# Tuning a nanobody against thioredoxin

Target, thioredoxin from Pseudomonadota: MPLPNPILCVTDASFEEDVLRPPGILLLDFWAPWCAPCRLLAPLLEELAAEYAGGIRVAKINADANAAAVERLAVRSLPTLILWQDGVERERVLGLSNKSRLAAMLDRYLED

Starting nanobody, numbered sequentially along the chain: QVQLQESGGGLVQPGGSLRLSCAASGSIVSDNTNGWYRQVPGKERELVATIEPGGITKFADSARGRFTISRGNAKNTVYLQMNNLKPEDTAVYYCWSFDFYNGYERTWGQGTQVTVSS

Predicted structure:
Amino acid sequence: MPLPNPILCVTDASFEEDVLRPPGILLLDFWAPWCAPCRLLAPLLEELAAEYAGGIRVAKINADANAAAVERLAVRSLPTLILWQDGVERERVLGLSNKSRLAAMLDRYLED
Amino acid sequence: QVQLQESGGGLVQPGGSLRLSCAASGSIVSDNTNGWYRQVPGKERELVATIEPGGITKFADSARGRFTISRGNAKNTVYLQMNNLKPEDTAVYYCWSFDFYNGYERTWGQGTQVTVSS
Repeated sequence: MPLPNPILCVTDASFEEDVLRPPGILLLDFWAPWCAPCRLLAPLLEELAAEYAGGIRVAKINADANAAAVERLAVRSLPTLILWQDGVERERVLGLSNKSRLAAMLDRYLED
Repeated sequence: QVQLQESGGGLVQPGGSLRLSCAASGSIVSDNTNGWYRQVPGKERELVATIEPGGITKFADSARGRFTISRGNAKNTVYLQMNNLKPEDTAVYYCWSFDFYNGYERTWGQGTQVTVSS
């Protein structure tokens, strides 16, 4: 049985607690309901969350409902994925990507 | 280069109507997701309405039932029809366009003022 690893819903109010304070690896997806490429990315993130359970957390934040995070991070495009390690931004992926490229990125942060 | 020009704002009495226009150049409006935001000075912006390339529309709760969004493809223009206007609809209205195959960024207009006052 795979470990549970549900995708977290982040808001402006929860950003510090969900993104900045926790240790470890977080993949944060900026999306919007009207964004068709964001909808194409979502199932890939569900698959990655399941496959990397115990190693990474995956979260999403609605860019239209959370203007402060968008402004703070200067998110200009959707989807935007930001990889965090111990509350520090390490990488960004702008626009659509495929699962194998995202997996290769995650593997770089999990190798010991 | 995509450019957007809003028009149709102005002063209107409560219960009145306005039609905002967003004329586009440098892209075809039917190929993009388009939308309208509004902002009251000192407050956070609010998404008002969107229309996707397939014609799917979505509205903020405050606008549902009173506003419609449409395209005039011959004029390459997006419209926001606002009916039964209320003082709380007073804001600067911005149109925007999103081309999900190119750029992944939104293009914004300059805004048009709507004032609902007796």

All structures and effects on binding described here are computed, and none has been tested by experiment.

## CDR2 and CDR3 around target Trp34 and Pro37

Problem: In the starting nanobody, the first baseline, Lys58 sits near the like-charged target Arg39, and Phe98 packs against target Trp34, Cys35 and Pro37. What do the mutations Lys58 to Leu and Phe98 to Ile do?

Solution: The design underperforms in silico and yields no reliable pose. Losing the aromatic ring may cost more than relieving the repulsion gains.

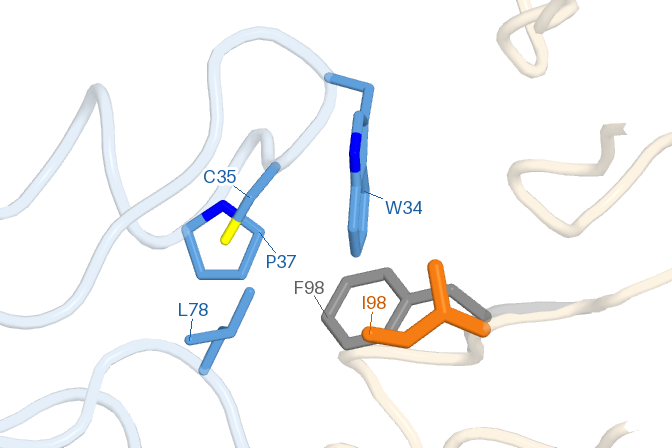
Phe98 to Ile on the earlier pose, with the old side chain gray, the new one orange, and target Trp34, Cys35, Pro37 and Leu78 blue. The close-ups each come from a single predicted structure, whose polar contacts are dashed; only those that persist from model to model count as bonds in the text.

Problem: Binder Thr50 touches target Trp34, Phe100 covers target Ala36 and Pro37, and Glu105 forms a salt bridge with target Arg76. What about Thr50 to Ala, Phe100 to Tyr and Glu105 to Pro?

Solution: They underperform the baseline by far, leaving the pose uncertain. Proline cannot keep the salt bridge and may also distort CDR3.

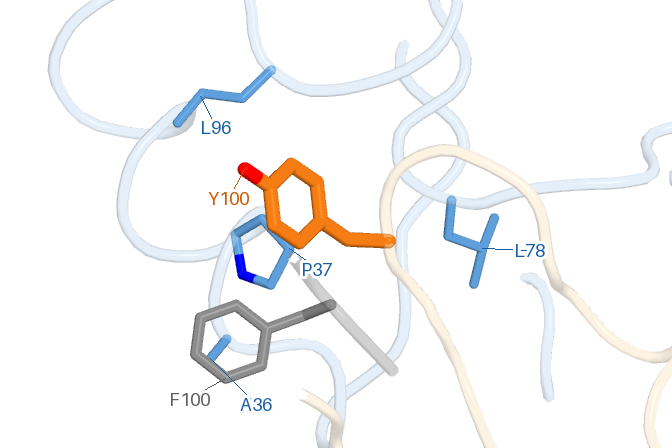
Phe100 to Tyr near target Ala36 and Pro37.

Problem: Binder Glu52 pairs with target Arg39, while Phe98 and Phe100 both meet target Pro37. How do Glu52 to Tyr, Phe98 to Ala and Phe100 to Tyr fare?

Solution: In silico, the design greatly underperforms, with no dependable placement. It plausibly loses both a charge pair and a broad packing surface.

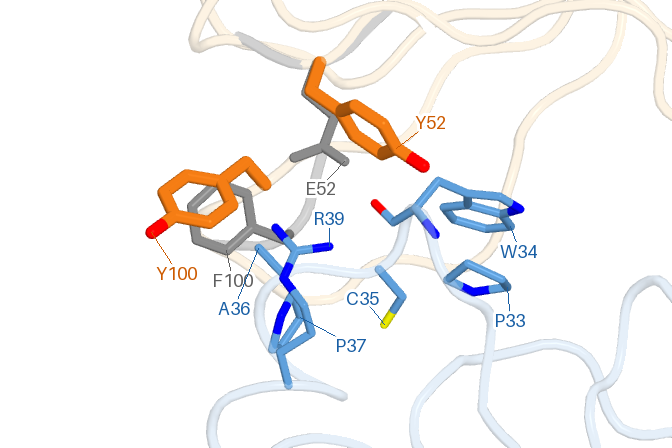
Phe100 to Tyr and Glu52 to Tyr on the earlier pose, near target Trp34, Pro37 and Arg39.

Problem: Binder Gly103 grazes target Ser77. Its neighbor Tyr104 lies against target Pro37, Leu78 and Gly95, with a backbone-to-backbone hydrogen bond to Leu78. What follows from Gly103 to Gln and Tyr104 to Val?

Solution: The pair underperforms heavily, and its modeled contacts are unclear. Valine is probably too short to replace the ring.

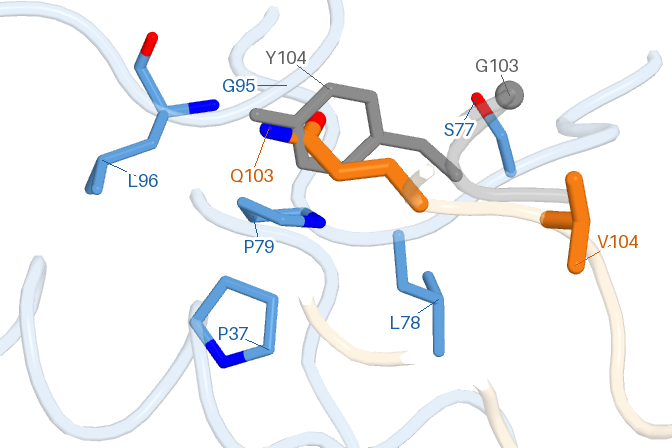
Tyr104 to Val and Gly103 to Gln near target Pro37, Ser77, Leu78 and Gly95.

## CDR1 and the middle of CDR3

Problem: Binder Asn34 has no consistent target contact, and Gly103 only brushes target Ser77. What happens with Asn34 to Val and Gly103 to Asn?

Solution: This design outperforms in silico and becomes the baseline. Val34 makes no lasting contact, but Asn103 gains a backbone hydrogen bond to target Ser77. Replacing flexible glycine may steady the loop, though either mutation could contribute.

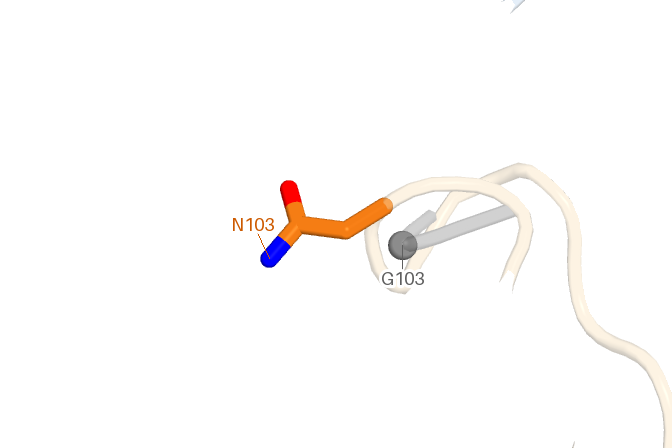
Gly103 to Asn, with no target residue close enough to draw.

Problem: Binder Thr33 rests on target Trp34, and Tyr104 now also reaches target Leu96. How do Thr33 to Gln and Tyr104 to Ile compare?

Solution: They underperform by a wide margin, without a trustworthy pose. Isoleucine is hydrophobic, but the site may need a flat ring.

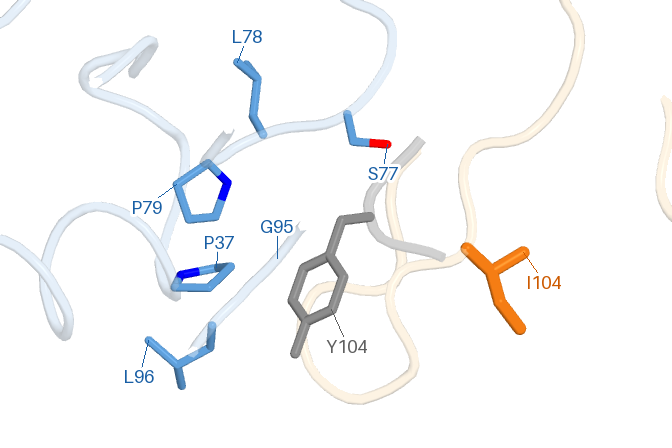
Tyr104 to Ile on the earlier pose, near target Pro37, Leu78 and Leu96.

Problem: Binder Val29 lacks a regular target contact, while Phe100 leans on target Pro37. What comes of Val29 to Ile and Phe100 to Asp?

Solution: The pair outperforms in silico, and both mutations carry forward. Ile29 stays unengaged, and Asp100 still meets target Pro37. An acid may suit a spot near target Arg39, although no new salt bridge appears to explain the gain.

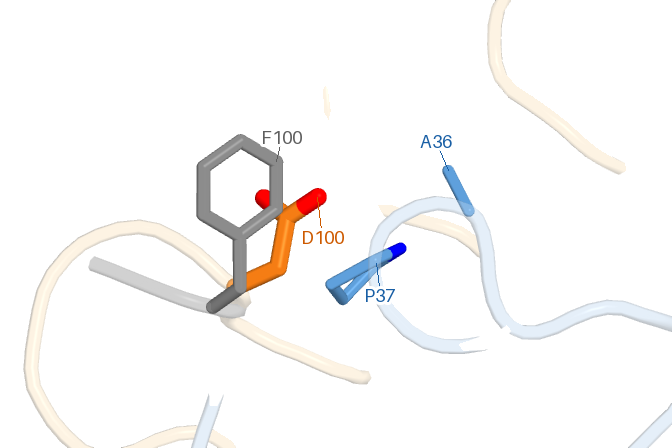
Phe100 to Asp beside target Ala36 and Pro37.

Problem: Binder Thr33 contacts target Trp34, Asp100 contacts target Pro37, and Phe98 touches both plus target Cys35 and Leu78. What about Thr33 to Val, Phe98 to Ile and Asp100 to Pro?

Solution: The design underperforms sharply and cannot be placed reliably. Losing the central ring is again a plausible cause, as is strain from proline.

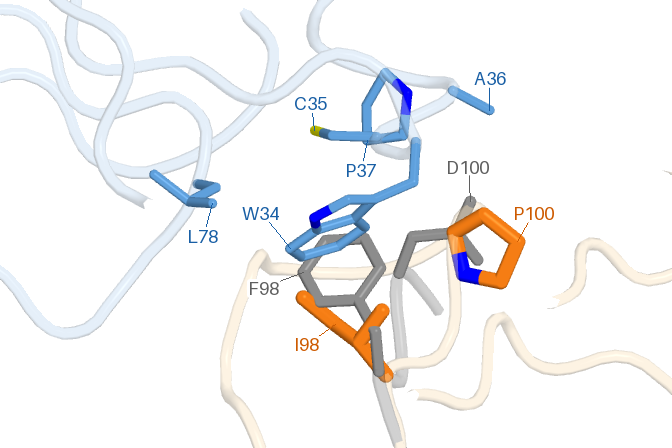
Phe98 to Ile and Asp100 to Pro on the earlier pose, near target Trp34, Cys35 and Pro37.

Problem: Binder Asp100 meets target Pro37, Asn102 has no stable partner, and Asn103 makes its backbone bond to target Ser77. What do Asp100 to Phe, Asn102 to Pro and Asn103 to Gly do?

Solution: Together they greatly underperform in silico, with no settled pose. Two retained mutations are undone, and proline may bend the loop unfavorably.

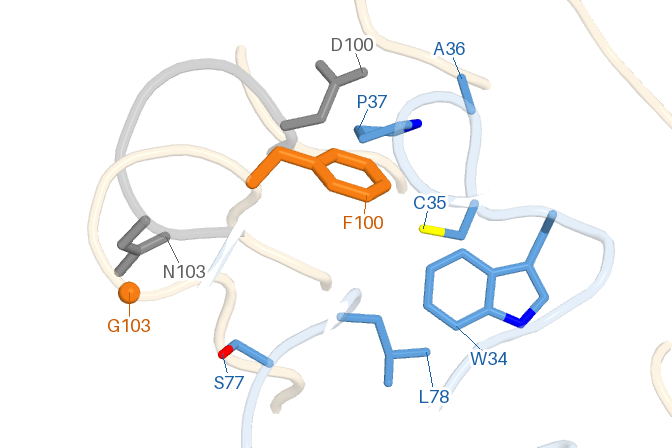
Asp100 to Phe and Asn103 to Gly near target Trp34, Pro37 and Ser77.

## The surface from target Pro33 to Leu96

Problem: Binder Lys58 now lies against target Pro33, and Asp100 against target Pro37. How do Lys58 to Thr and Asp100 to Phe perform?

Solution: They strongly underperform, and the pose is uncertain. This fits a preference for an acid at binder position 100, without ruling out harm from Thr58.

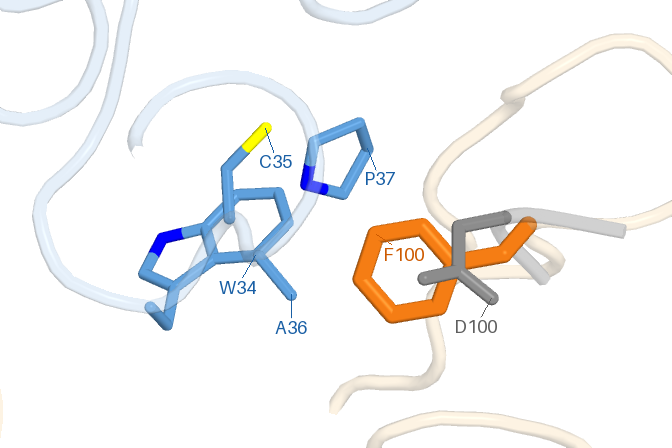
Asp100 to Phe beside target Trp34, Cys35, Ala36 and Pro37.

Problem: Binder Glu52 touches target Trp34 and pairs with target Arg39, while Tyr104 covers target Pro37, Gly95 and Leu96. What results from Glu52 to Asp and Tyr104 to Asp?

Solution: In silico, the design underperforms by far and has no credible pose. Asp52 has less reach, and Asp104 would probably put a charge against nonpolar surface.

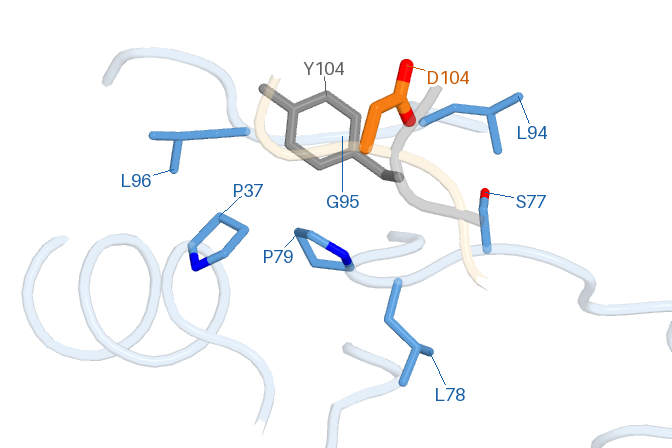
Tyr104 to Asp near target Pro37, Leu78, Gly95 and Leu96.

Problem: With binder Thr33 on target Trp34 and Tyr104 on target Pro37, Gly95 and Leu96, what do Thr33 to Ile and Tyr104 to His bring?

Solution: The pair underperforms severely, leaving its contacts unresolved. Histidine is aromatic, but perhaps too small and polar here.

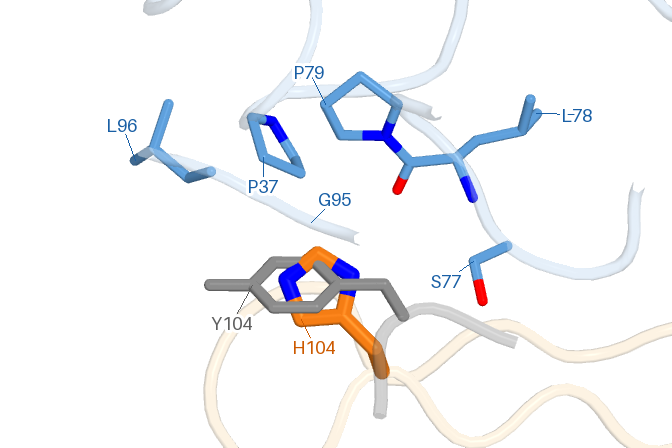
Tyr104 to His on the earlier pose, near target Pro37, Leu78 and Gly95.

Problem: Binder Thr50 meets target Trp34, Tyr104 covers the patch around target Gly95, and Glu105 lies along target Arg76 and Ser77. What about Thr50 to Trp, Tyr104 to Ile and Glu105 to Gln?

Solution: The design greatly underperforms in silico, and the binder shifts. Trp50 and framework Leu47 settle on target Pro33 and Trp34, with Leu47 leaving target Asp64. Binder Glu52 and Lys58 lose their packing, Ile104 disengages, and Gln105 only skims target Arg76. Bulky Trp50 may displace a binder already loosened at position 104.

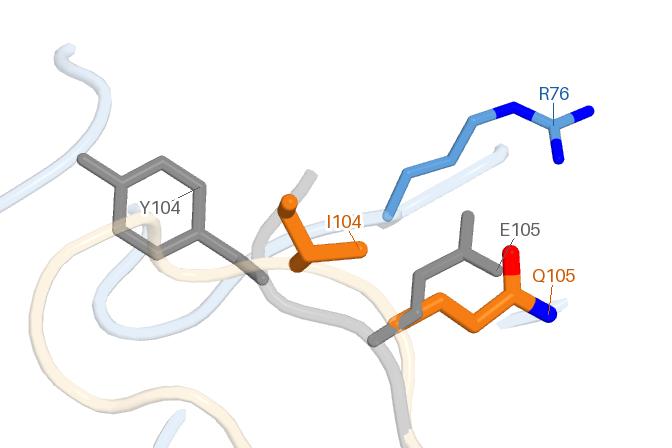
Tyr104 to Ile and Glu105 to Gln near target Arg76, with the old binder laid onto the new pose.

Problem: Starting again from binder Thr50 on target Trp34 and Tyr104 by target Gly95, how do Thr50 to Ile and Tyr104 to Leu fare?

Solution: They underperform heavily, and no clear pose emerges. Leucine seems another poor substitute for a ring, though Ile50 may share the blame.

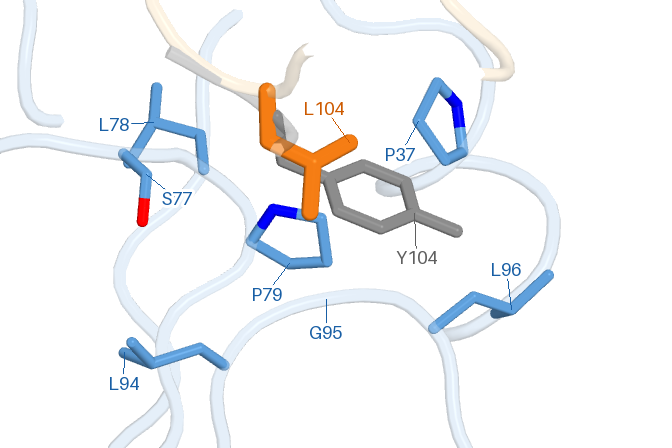
Tyr104 to Leu near target Pro37, Leu78, Leu94 and Gly95.

## Charged residues of CDR2 and CDR3

Problem: Binder Thr50 and Arg106 touch target Trp34, Arg106 also pairs with target Asp64, and Asp100 meets target Pro37. What follows from Thr50 to Ile, Asp100 to Glu and Arg106 to Lys?

Solution: Although every charge is conserved, the design underperforms by far, with no reliable pose. Lysine lacks arginine's flat guanidinium group, which may be needed to engage both partners.

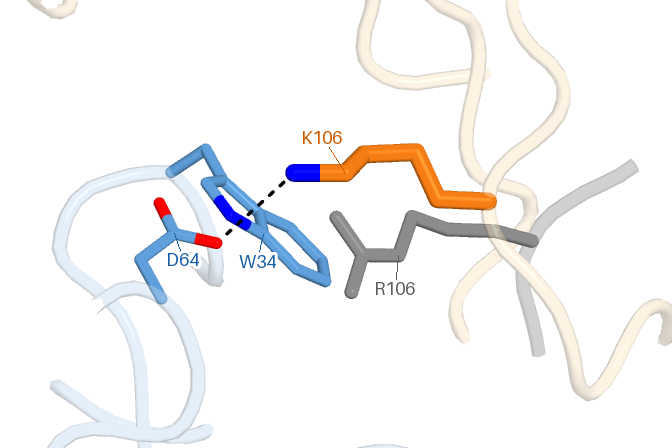
Arg106 to Lys beside target Trp34 and Asp64.

Problem: Binder Gly54 has no persistent contact, Lys58 touches target Pro33, and Asp100 touches target Pro37. What do Gly54 to Asp, Lys58 to Asp and Asp100 to Glu do?

Solution: The trio outperforms in silico and becomes the baseline. Neither aspartate holds a target contact, and Glu100 just grazes target Pro37, so contacts do not explain the gain. Longer-range attraction to target Arg39 is one possibility.

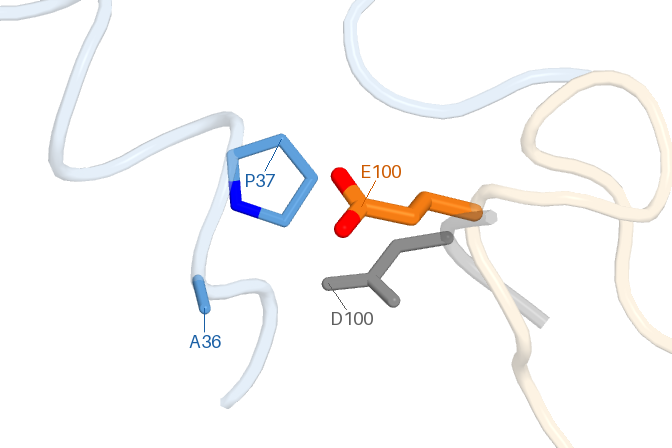
Asp100 to Glu beside target Ala36 and Pro37.

Problem: Binder Glu52 and Glu105 form salt bridges with target Arg39 and Arg76, respectively. What happens with Glu52 to Val and Glu105 to Tyr?

Solution: This design underperforms sharply. Val52 disengages, and Tyr105 touches only target Ser77. Binder Asn103 loses its hydrogen bond, and Leu47 leaves target Asp64. Removing both bridges without compensation probably loosens the modeled interface.

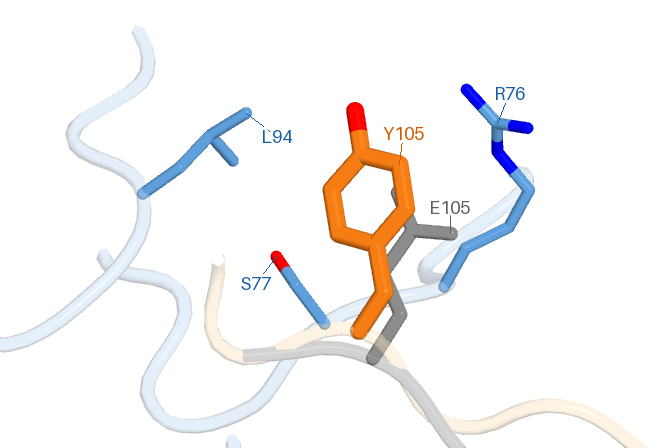
Glu105 to Tyr near target Arg76, Ser77 and Leu94.

Problem: Binder Glu52 engages target Trp34 and Arg39, Phe98 spans target Trp34, Cys35, Pro37 and Leu78, and Tyr104 covers target Pro37, Ser77, Leu78, Gly95 and Leu96. How do Glu52 to Gln, Phe98 to Tyr and Tyr104 to Trp compare?

Solution: They outperform the baseline in silico and are kept. Gln52 stays on target Trp34 without the salt bridge. Tyr98 retains target Trp34 and Pro37 and adds a hydrogen bond to the backbone of target Leu78. Trp104 keeps its backbone bond and covers target Pro37, Leu94 and Gly95. The added bond and broader ring may outweigh the lost charge pair.

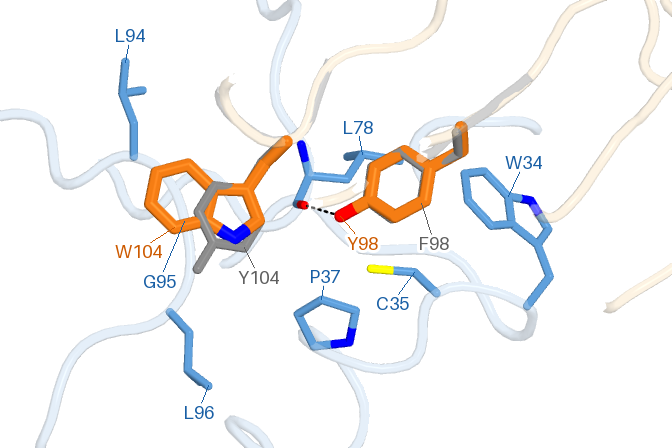
Tyr104 to Trp and Phe98 to Tyr near target Trp34, Pro37, Leu78 and Leu94.

Problem: Binder Gln52 rests on target Trp34, and Glu100 now on target Pro37. What about Gln52 to Glu and Glu100 to Phe?

Solution: In silico, the pair greatly underperforms. Glu52 regains target Arg39 and Phe100 meets target Pro37, but Asn103 loses its bond to target Ser77 and Trp104 leaves target Pro37. Phenylalanine may be disturbing its CDR3 neighbors.

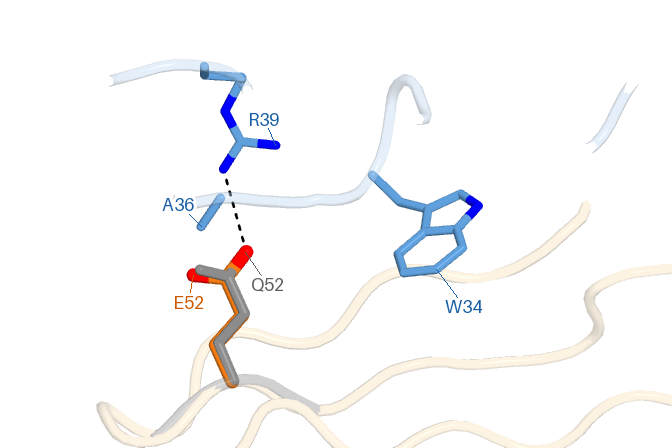
Gln52 to Glu near target Trp34, Ala36 and Arg39, with the old binder laid onto the new pose.

## The whole interface

The best design far outperforms the starting nanobody in silico and has a confidently predicted interface. It carries Ile29, Val34, Gln52, Asp54, Asp58, Tyr98, Glu100, Asn103 and Trp104.

Its sequence: QVQLQESGGGLVQPGGSLRLSCAASGSIISDNTVGWYRQVPGKERELVATIQPDGITDFADSARGRFTISRGNAKNTVYLQMNNLKPEDTAVYYCWSYDEYNNWERTWGQGTQVTVSS

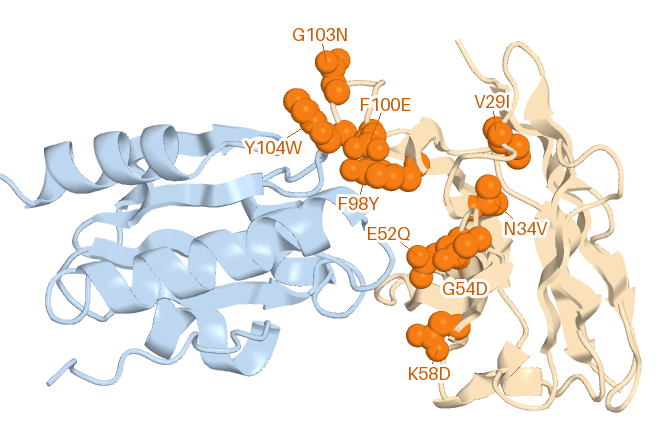
The final complex, with the target pale blue, the binder pale orange and the mutated side chains as orange spheres.

The predictions favor a binder that surrounds target Trp34, here with Thr33, Thr50, Gln52, Trp96, Tyr98 and Arg106. They also favor large aromatics at binder positions 98 and 104, where tyrosine and tryptophan both cover target Pro37 and hydrogen-bond to the backbone of target Leu78.

Around this core, the favored side chains are polar: Asn103 at target Ser77, Glu105 at target Arg76, and Arg106 with framework Tyr37 at target Asp64. An acid suits binder position 100, while the salt bridge to target Arg39 appears dispensable.

The models disfavor designs with smaller or aliphatic residues at binder positions 98 and 104, a return to phenylalanine at 100, or the replacements tried at 33, 50, 105 and 106. Because every design combines mutations, each of these preferences remains an inference.